Minibinder design against mitochondrial thioredoxin from Strongyloididae

The target is mitochondrial thioredoxin from Strongyloididae, one of a family of small proteins that reduce disulfide bonds. Its sequence, which may cover only one domain, is: MNNLRRLFTLSSTLAKAYPINNIRNNNFKQIAACRYYSSEVIFTIESSEEFDEKVMNSPYPVLVDFYADWCSPCQQLGPRLEAKVSNLGGQVSLAKINVDEVGNLADEFEISAIPTILGMKNGEVISKFEGMVDDETLDRFIADIVEN

The site is made of loops and neighbouring helices. The 72-residue helical minibinder set against it starts as: MLFEEMLKSLSPKEREEWRERIIKAYESGSSSAYFDFKKMMRERFPGVRPEEMSKAVSRYFKEVLAEAEAEQ

Structure prediction before any mutation:
């Protein structure tokens, strides 16, 4: 079999005739729904009640990212956090809290600078950092809360 | 309404000083101006709900930064 023939035949005809490619299949269209994984692992907190449910009562470690849209370092750190959390297979969640939208939570945790990242486990803050950190430090921070 | 009362509570000198602090903090990536200003406003308006205060402070900061950005 030459790959060109197979490739050509397959992409237009086989995919259609076997939408299935059941192995590869209809489920590929539902890969676009990968947003469900991201929604379950990475989420924005919109209320104190949601924080209690998804963070305080979580059976898993949660990174809590206090940020604001006007905070330039927050906008640099956020995507790095999301990427690292997405690669950890659900071992840790990322809860994002916009201090402009849920200011009472920032007050409750005595947040005096952003970005501030909390490592939370079993409803307790077990670690914290403020400001930008390099990827090695960030990796260590996350590993500590996942493993401990 | 709270936003207008907050602005009226700032003297012209305070407005100029805070404007400079907000812009400088943004340029340096510091959030200290935000939290310092919010603390001052909570002291001046202690009966205001935390959510309402945060929205007013955030509006002020956003307007200052947007104006500074447009001047570039």
């Amino acid at each position: 079999m030459n790959n060109l023939r197979r490739l050509f035949t397959l992409s237009s005809t086989l995919a259609k005739a076997y939408p299935i490619n059941n192995i590869r299949n209809n489920n590929f269209k539902q890969i676009a729904a990968c947003r469900y994984y991201s929604s379950e692992v990475i989420f924005t907190i919109e209320s104190s009640e949601e924080f209690d449910e998804k963070v305080m009562n979580s059976p898993y470690p949660v990174l809590v990212d206090f940020y604001a849209d006007w905070c330039s370092p927050c906008q640099q750190l956020g995507p790095r956090l999301e990427a690292k959390v997405s690669n950890l297979g659900g071992q840790v969640s990322l809860a994002k809290i916009n201090v402009d939208e849920v200011g009472n939570l920032a007050d409750e945790f005595e947040i005096s600078a952003i970005p501030t990242i909390l490592g939370m486990k079993n409803g307790e803050v077990i670690s914290k950092f403020e400001g930008m950190v390099d990827d090695e430090t960030l990796d260590r921070f996350i590993a500590d809360i996942v493993e401990n | 309404m709270l936003f207008e009362e907050m602005l009226k509570s700032l003297s012209p000198k305070e407005r100029e000083e805070w404007r400079e602090r907000i812009i400088k903090a943004y340029e340096s990536g510091s959030s200290s101006a935000y939290f310092d200003f919010k603390k001052m406003m909570r002291e001046r308006f202690p009966g205001v709900r935390p959510e309402e205060m945060s929205k007013a402070v955030s509006r002020y900061f956003k307007e200052v930064l947007a104006e500074a950005e447009a001047e570039q």

On the target, the site takes in Asp69 to Pro73, including the aromatic Trp70, an acid-rich stretch from Val99 to Asp107, and a mostly nonpolar loop from Ile111 to Ile114. All structures and outcomes here are computer predictions, not measurements. Mutations always refer to the binder, and each design is compared with the baseline, the best design so far.

Design 1 makes p.Phe35His/p.Arg42Ala in helix 3. The model cannot place the starting binder reliably on the target, so none of its residues has contacts that can be assigned. Predicted binding is weaker with this pair. Placement remains uncertain, and the effect of a more polar ring cannot be separated from that of losing a positive charge.

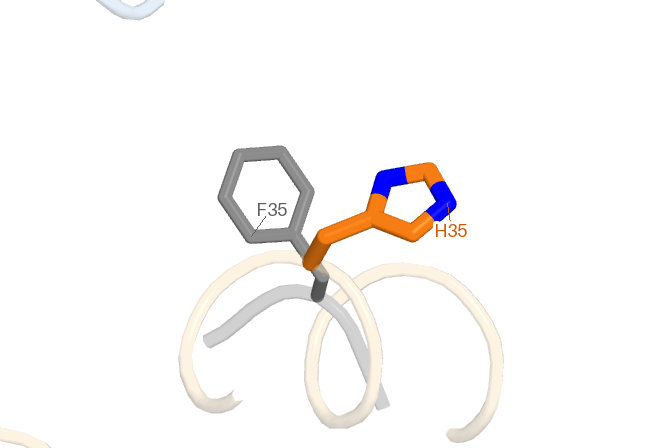
Close-up of p.Phe35His with the old binder laid onto the new pose, the old side chain gray and the new one orange; target residues, otherwise blue, are too distant to be drawn. These views use one predicted model apiece and draw its polar contacts as dashes; only those that persist from model to model count as bonds in the text.

Design 2, p.Tyr26His/p.Lys62Val, puts a smaller ring in helix 2 and a short nonpolar side chain in helix 4. Predicted binding is about the same, and the pair is not kept. There is no dependable pose to interpret.

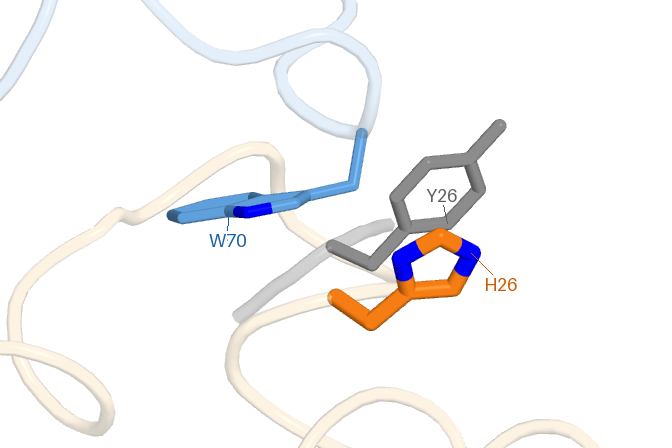
The p.Tyr26His mutation, with target Trp70.

Design 3 trades an aromatic ring in helix 4 for a small branched group through p.Phe61Val. The modelled interface is essentially unchanged, so the baseline stays. The new valine makes no consistent contact with the target.

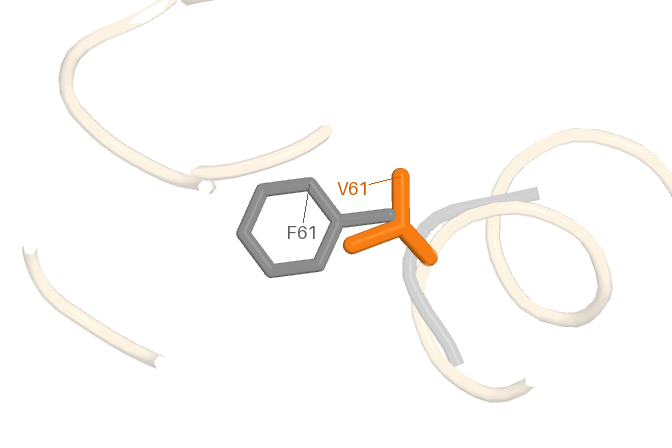
The p.Phe61Val mutation, with no target residue near enough to draw.

Design 4, p.Lys38Asn, replaces a long, positive side chain in helix 3 with a short amide. This is expected to reduce affinity. Losing positive charge may be costly against an acidic site, although the pose is too uncertain to confirm it.

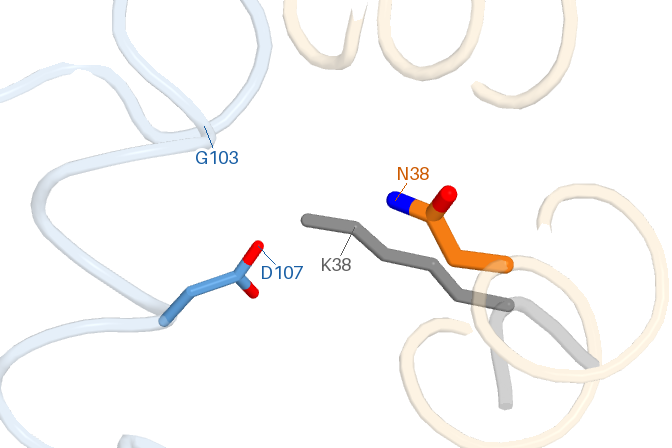
The p.Lys38Asn mutation, with target Gly103 and Asp107.

Design 5 turns two helix 4 lysines into arginines, p.Lys55Arg/p.Lys62Arg. By the model, it is about as likely to bind as the baseline, and the lysines stay. Both swaps preserve charge, which may be why little changes.

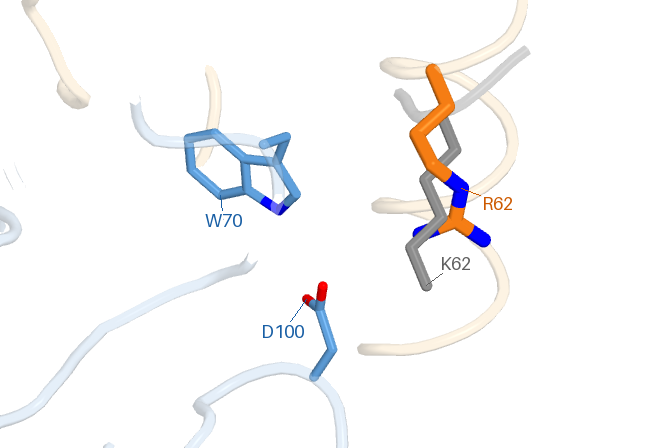
The p.Lys62Arg mutation, with target Trp70 and Asp100.

Design 6 gives the same positions an acid and an aromatic ring, p.Lys55Asp/p.Lys62Tyr. The modelled interface deteriorates. A more negative helix could be repelled by the target's acids, but neither mutation is tested alone and the placement is unresolved.

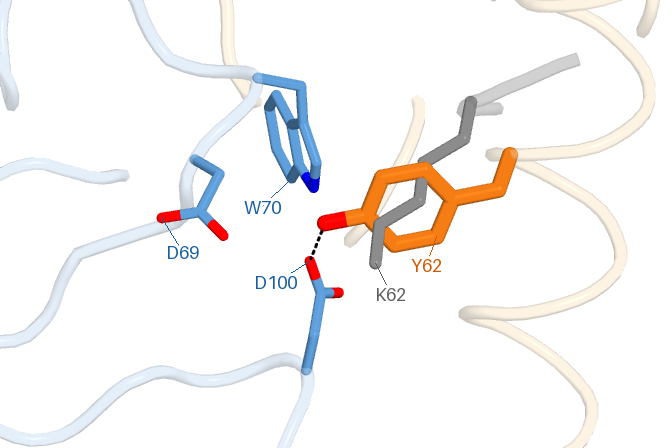
The p.Lys62Tyr mutation, with target Asp69, Trp70 and Asp100.

Design 7, p.Ser58Asn, exchanges a small hydroxyl side chain in helix 4 for a larger amide. It is expected to be a weaker binder. Added bulk is a possible cause, with no trustworthy contacts to check it against.

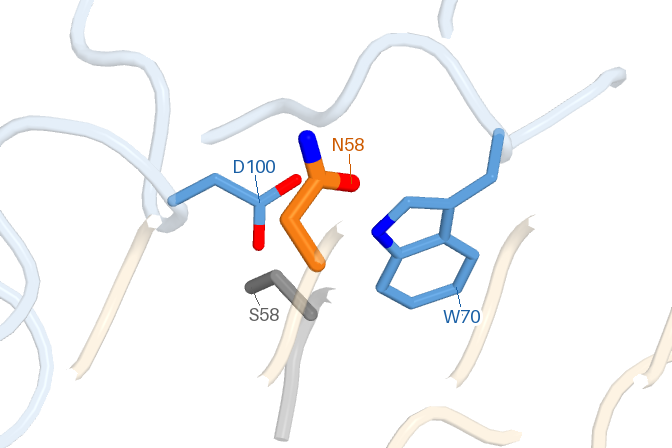
The p.Ser58Asn mutation, with target Trp70 and Asp100.

Design 8 puts a longer, acidic side chain at that position with p.Ser58Glu. Predicted binding is again weaker. The pose stays uncertain, and either size or charge could be responsible.

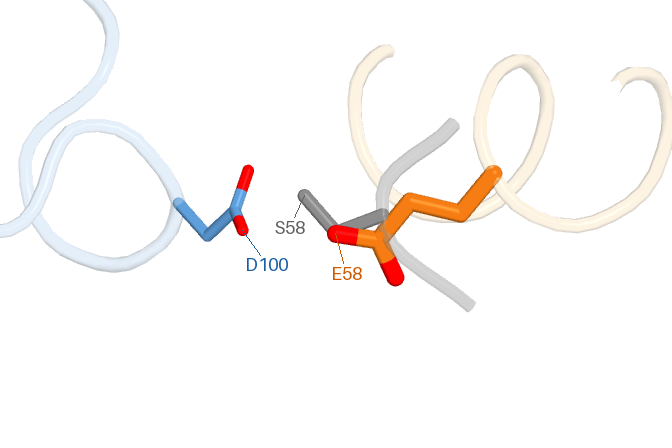
The p.Ser58Glu mutation, with target Asp100.

Design 9, p.Phe35Leu, removes a ring from helix 3 while keeping the position hydrophobic. The model finds it less likely to bind. This suggests that hydrophobicity alone does not replace the phenylalanine.

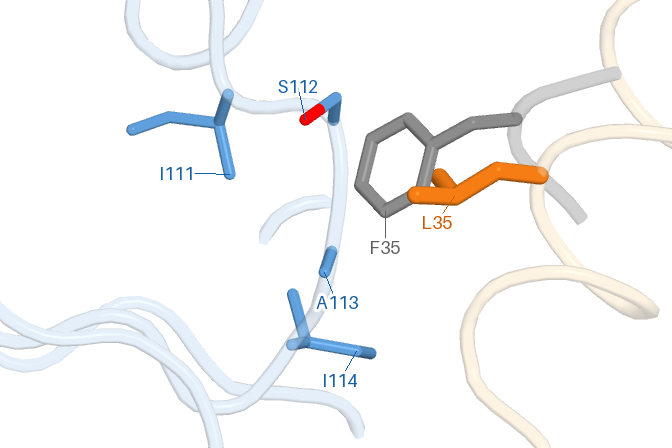
The p.Phe35Leu mutation, with target Ile111, Ser112, Ala113 and Ile114.

Design 10 changes the adjacent tyrosine to a flexible thioether, p.Tyr34Met. Affinity is expected to fall. Methionine lacks both the flat ring and the hydroxyl, and without a settled pose it is unclear which matters.

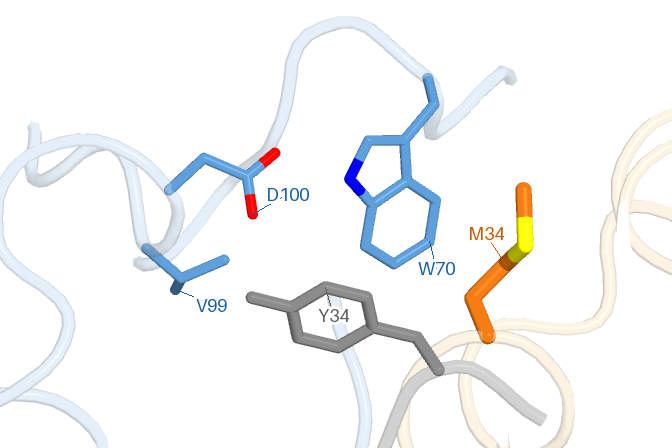
The p.Tyr34Met mutation, with target Trp70, Val99 and Asp100.

Design 11, p.Lys55Glu/p.Ser58Asp, places two acids about a turn apart on helix 4. The modelled interface deteriorates. The contacts are unknown, but the result fits the earlier designs that add negative charge at these positions.

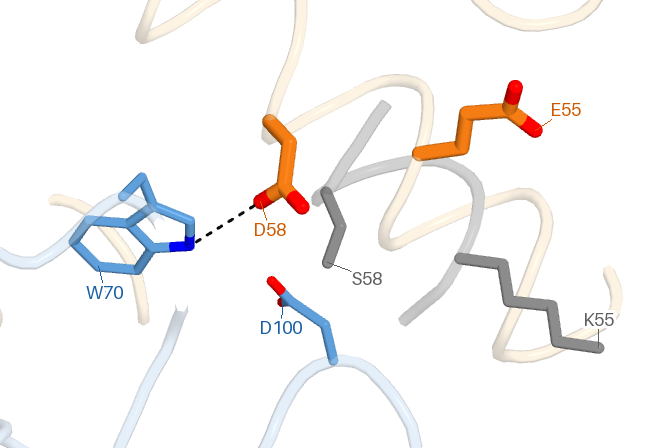
The p.Lys55Glu/p.Ser58Asp mutations, with target Trp70 and Asp100.

Design 12 replaces a helix 2 proline with an acid, p.Pro12Glu. Predicted binding hardly moves, and the mutation is dropped. The position may simply lie away from the target.

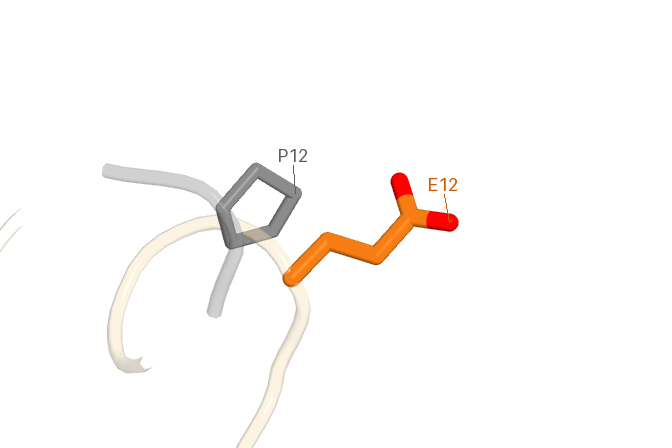
The p.Pro12Glu mutation, with no target residue within drawing range.

Design 13, p.Tyr34Trp/p.Ser58Tyr, enlarges a side chain on each of helices 3 and 4. A weaker binder is expected, leaving the starting sequence as the baseline. Crowding at either position is plausible, though the model offers no firm placement.

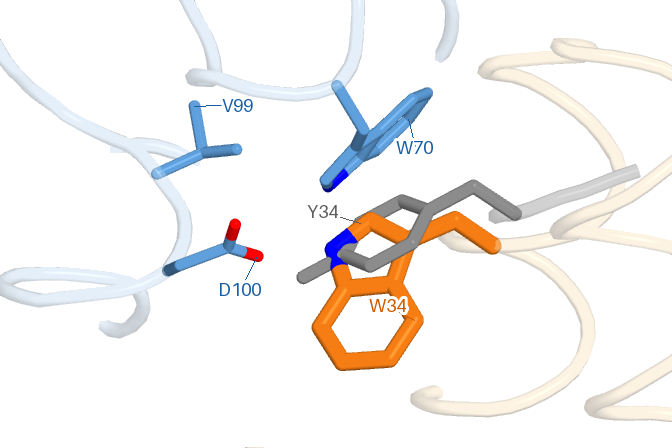
The p.Tyr34Trp mutation, with target Trp70, Val99 and Asp100.

Design 14 removes the side chain of the helix 4 serine altogether, p.Ser58Gly. Predicted binding is much stronger, and this becomes the baseline. The binder now has a well-defined pose in which Gly58 only grazes target Asp100. Glycine usually costs helix stability, so the likely benefit is room for the helix to approach the target. That would also explain why larger residues here fare worse than serine.

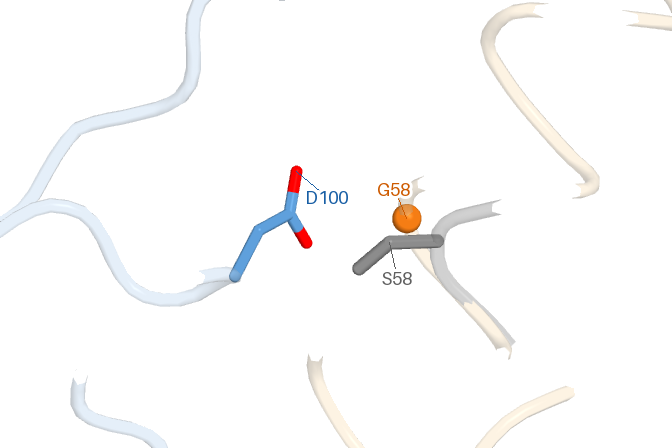
The p.Ser58Gly mutation, with target Asp100.

Design 15 makes p.Ser54Lys one turn earlier in helix 4, where the serine rests against target Asp100. The modelled interface deteriorates sharply. The defined pose is lost, even though lysine might seem a good match for an acidic surface. The space is probably too tight for a long side chain.

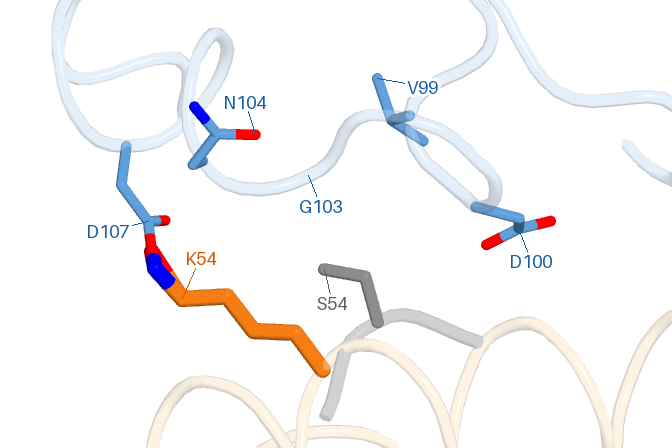
The p.Ser54Lys mutation, with target Val99, Asp100, Gly103, Asn104 and Asp107.

Design 16, p.Glu51Asn, alters a helix 4 glutamate that lies against target Asn104. It is expected to enhance affinity greatly and joins Gly58 in the baseline. Binder Asn51 sits against target Val102 and Asn104, and hydrogen bonds to the backbone of Gly103 and Asn104 as well as to the Asn104 side chain. A short amide can both donate and accept hydrogen bonds, which appears to suit this exposed backbone. Removing a negative charge may also help.

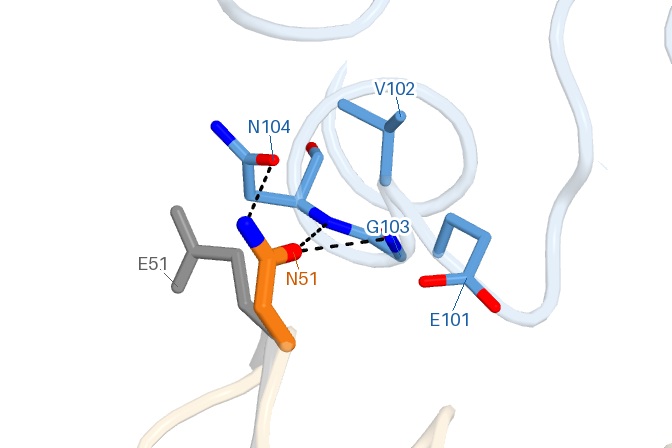
The p.Glu51Asn mutation, with target Glu101, Val102, Gly103 and Asn104.

Design 17 makes p.Phe35Ile in helix 3, where the baseline's ring lies along the target loop from Ile111 to Ile114. By the model, it is far less likely to bind. No reliable pose survives. Together with the leucine result, this suggests that the loop needs a broad, flat ring that smaller aliphatic groups cannot imitate.

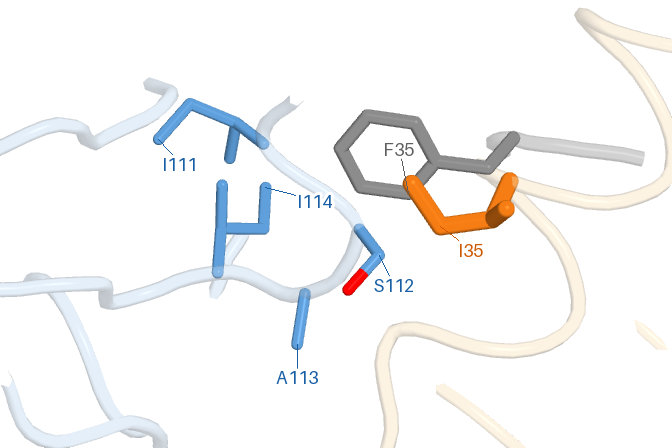
The p.Phe35Ile mutation, with target Ile111, Ser112, Ala113 and Ile114.

Design 18 is p.Ser31Met/p.Gly58Gln. Binder Ser31, in helix 3, hydrogen bonds to the backbone of target Ile114, while Gly58 lightly brushes target Trp70 and Asp100. Predicted binding is much weaker, and the model can no longer place the binder with confidence. Methionine removes the hydroxyl and glutamine refills the space that glycine opens, so either or both could be at fault.

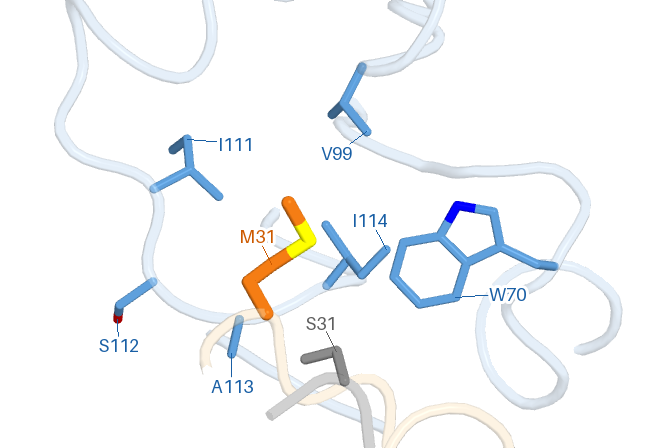
The p.Ser31Met mutation, with target Trp70, Val99 and Ile111 to Ile114.

Design 19 is p.Tyr26His/p.Phe61Val. Binder Tyr26, in helix 2, touches target Ser72, and Phe61, in helix 4, leans on target Trp70. The modelled interface improves, and both mutations are kept. His26 hydrogen bonds to the backbone of Trp70, and Val61 stays in contact with that residue. Elsewhere, binder Ser31 gains contact with Trp70 and binder Ser54 gains a hydrogen bond to the backbone of target Val99, while binder Lys62 loses its salt bridge to target Asp69.

The smaller side chains may let the binder settle differently around Trp70, but neither can be credited alone. Designs 2 and 3 carry these mutations separately with little predicted effect, so the benefit may depend on their pairing or on the pose that comes with Gly58 and Asn51.

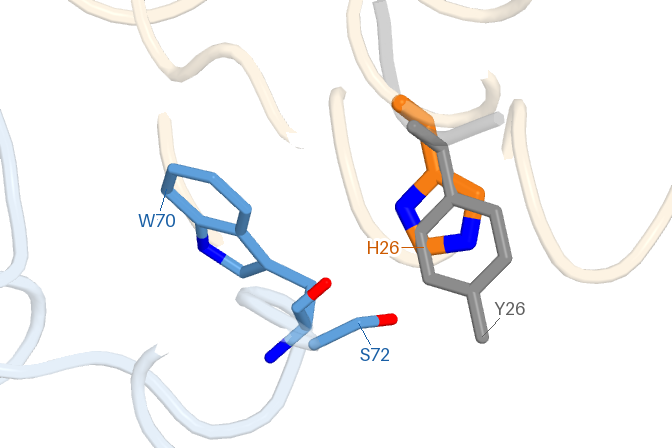
The p.Tyr26His mutation, with target Trp70 and Ser72.

The best design overall is design 19, which carries p.Tyr26His/p.Glu51Asn/p.Ser58Gly/p.Phe61Val. Its interface is modelled with confidence, and it is expected to be a much stronger binder than the start. Its sequence is: MLFEEMLKSLSPKEREEWRERIIKAHESGSSSAYFDFKKMMRERFPGVRPNEMSKAVGRYVKEVLAEAEAEQ

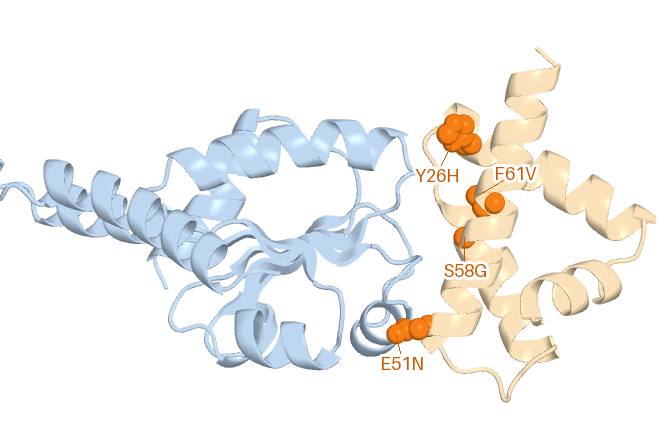
The whole final complex, with the target pale blue, the binder pale orange and the side chains that differ from the start shown as orange spheres.

Against this target, the predictions favor a binder whose helix 4 meets the target's Val99 to Asn104 stretch with small, neutral residues. The clearest gains come from glycine at binder position 58 and asparagine at 51, with a compact serine at 54 hydrogen bonding to the target backbone. Binder Pro50 touches target Asn104, and binder Lys55 lies against target Glu101 while making a backbone hydrogen bond to Asp100.

On helix 3, they favor Phe35 against the target's Ile111 to Ile114 loop, and Tyr34 against target Trp70 and Val99 with a hydrogen bond to Asp100. Binder Ser31 reaches the backbone of target Ile114, and the positive Lys38 and Arg42 form salt bridges with target Asp107. Around target Trp70, which binder Lys62 also touches, His26 and Val61 are favored as a pair. The predictions argue against bulk at binder positions 54 and 58, acids along that face of helix 4, aliphatic replacements for the rings at 34 and 35, and loss of the positive side chain at 38.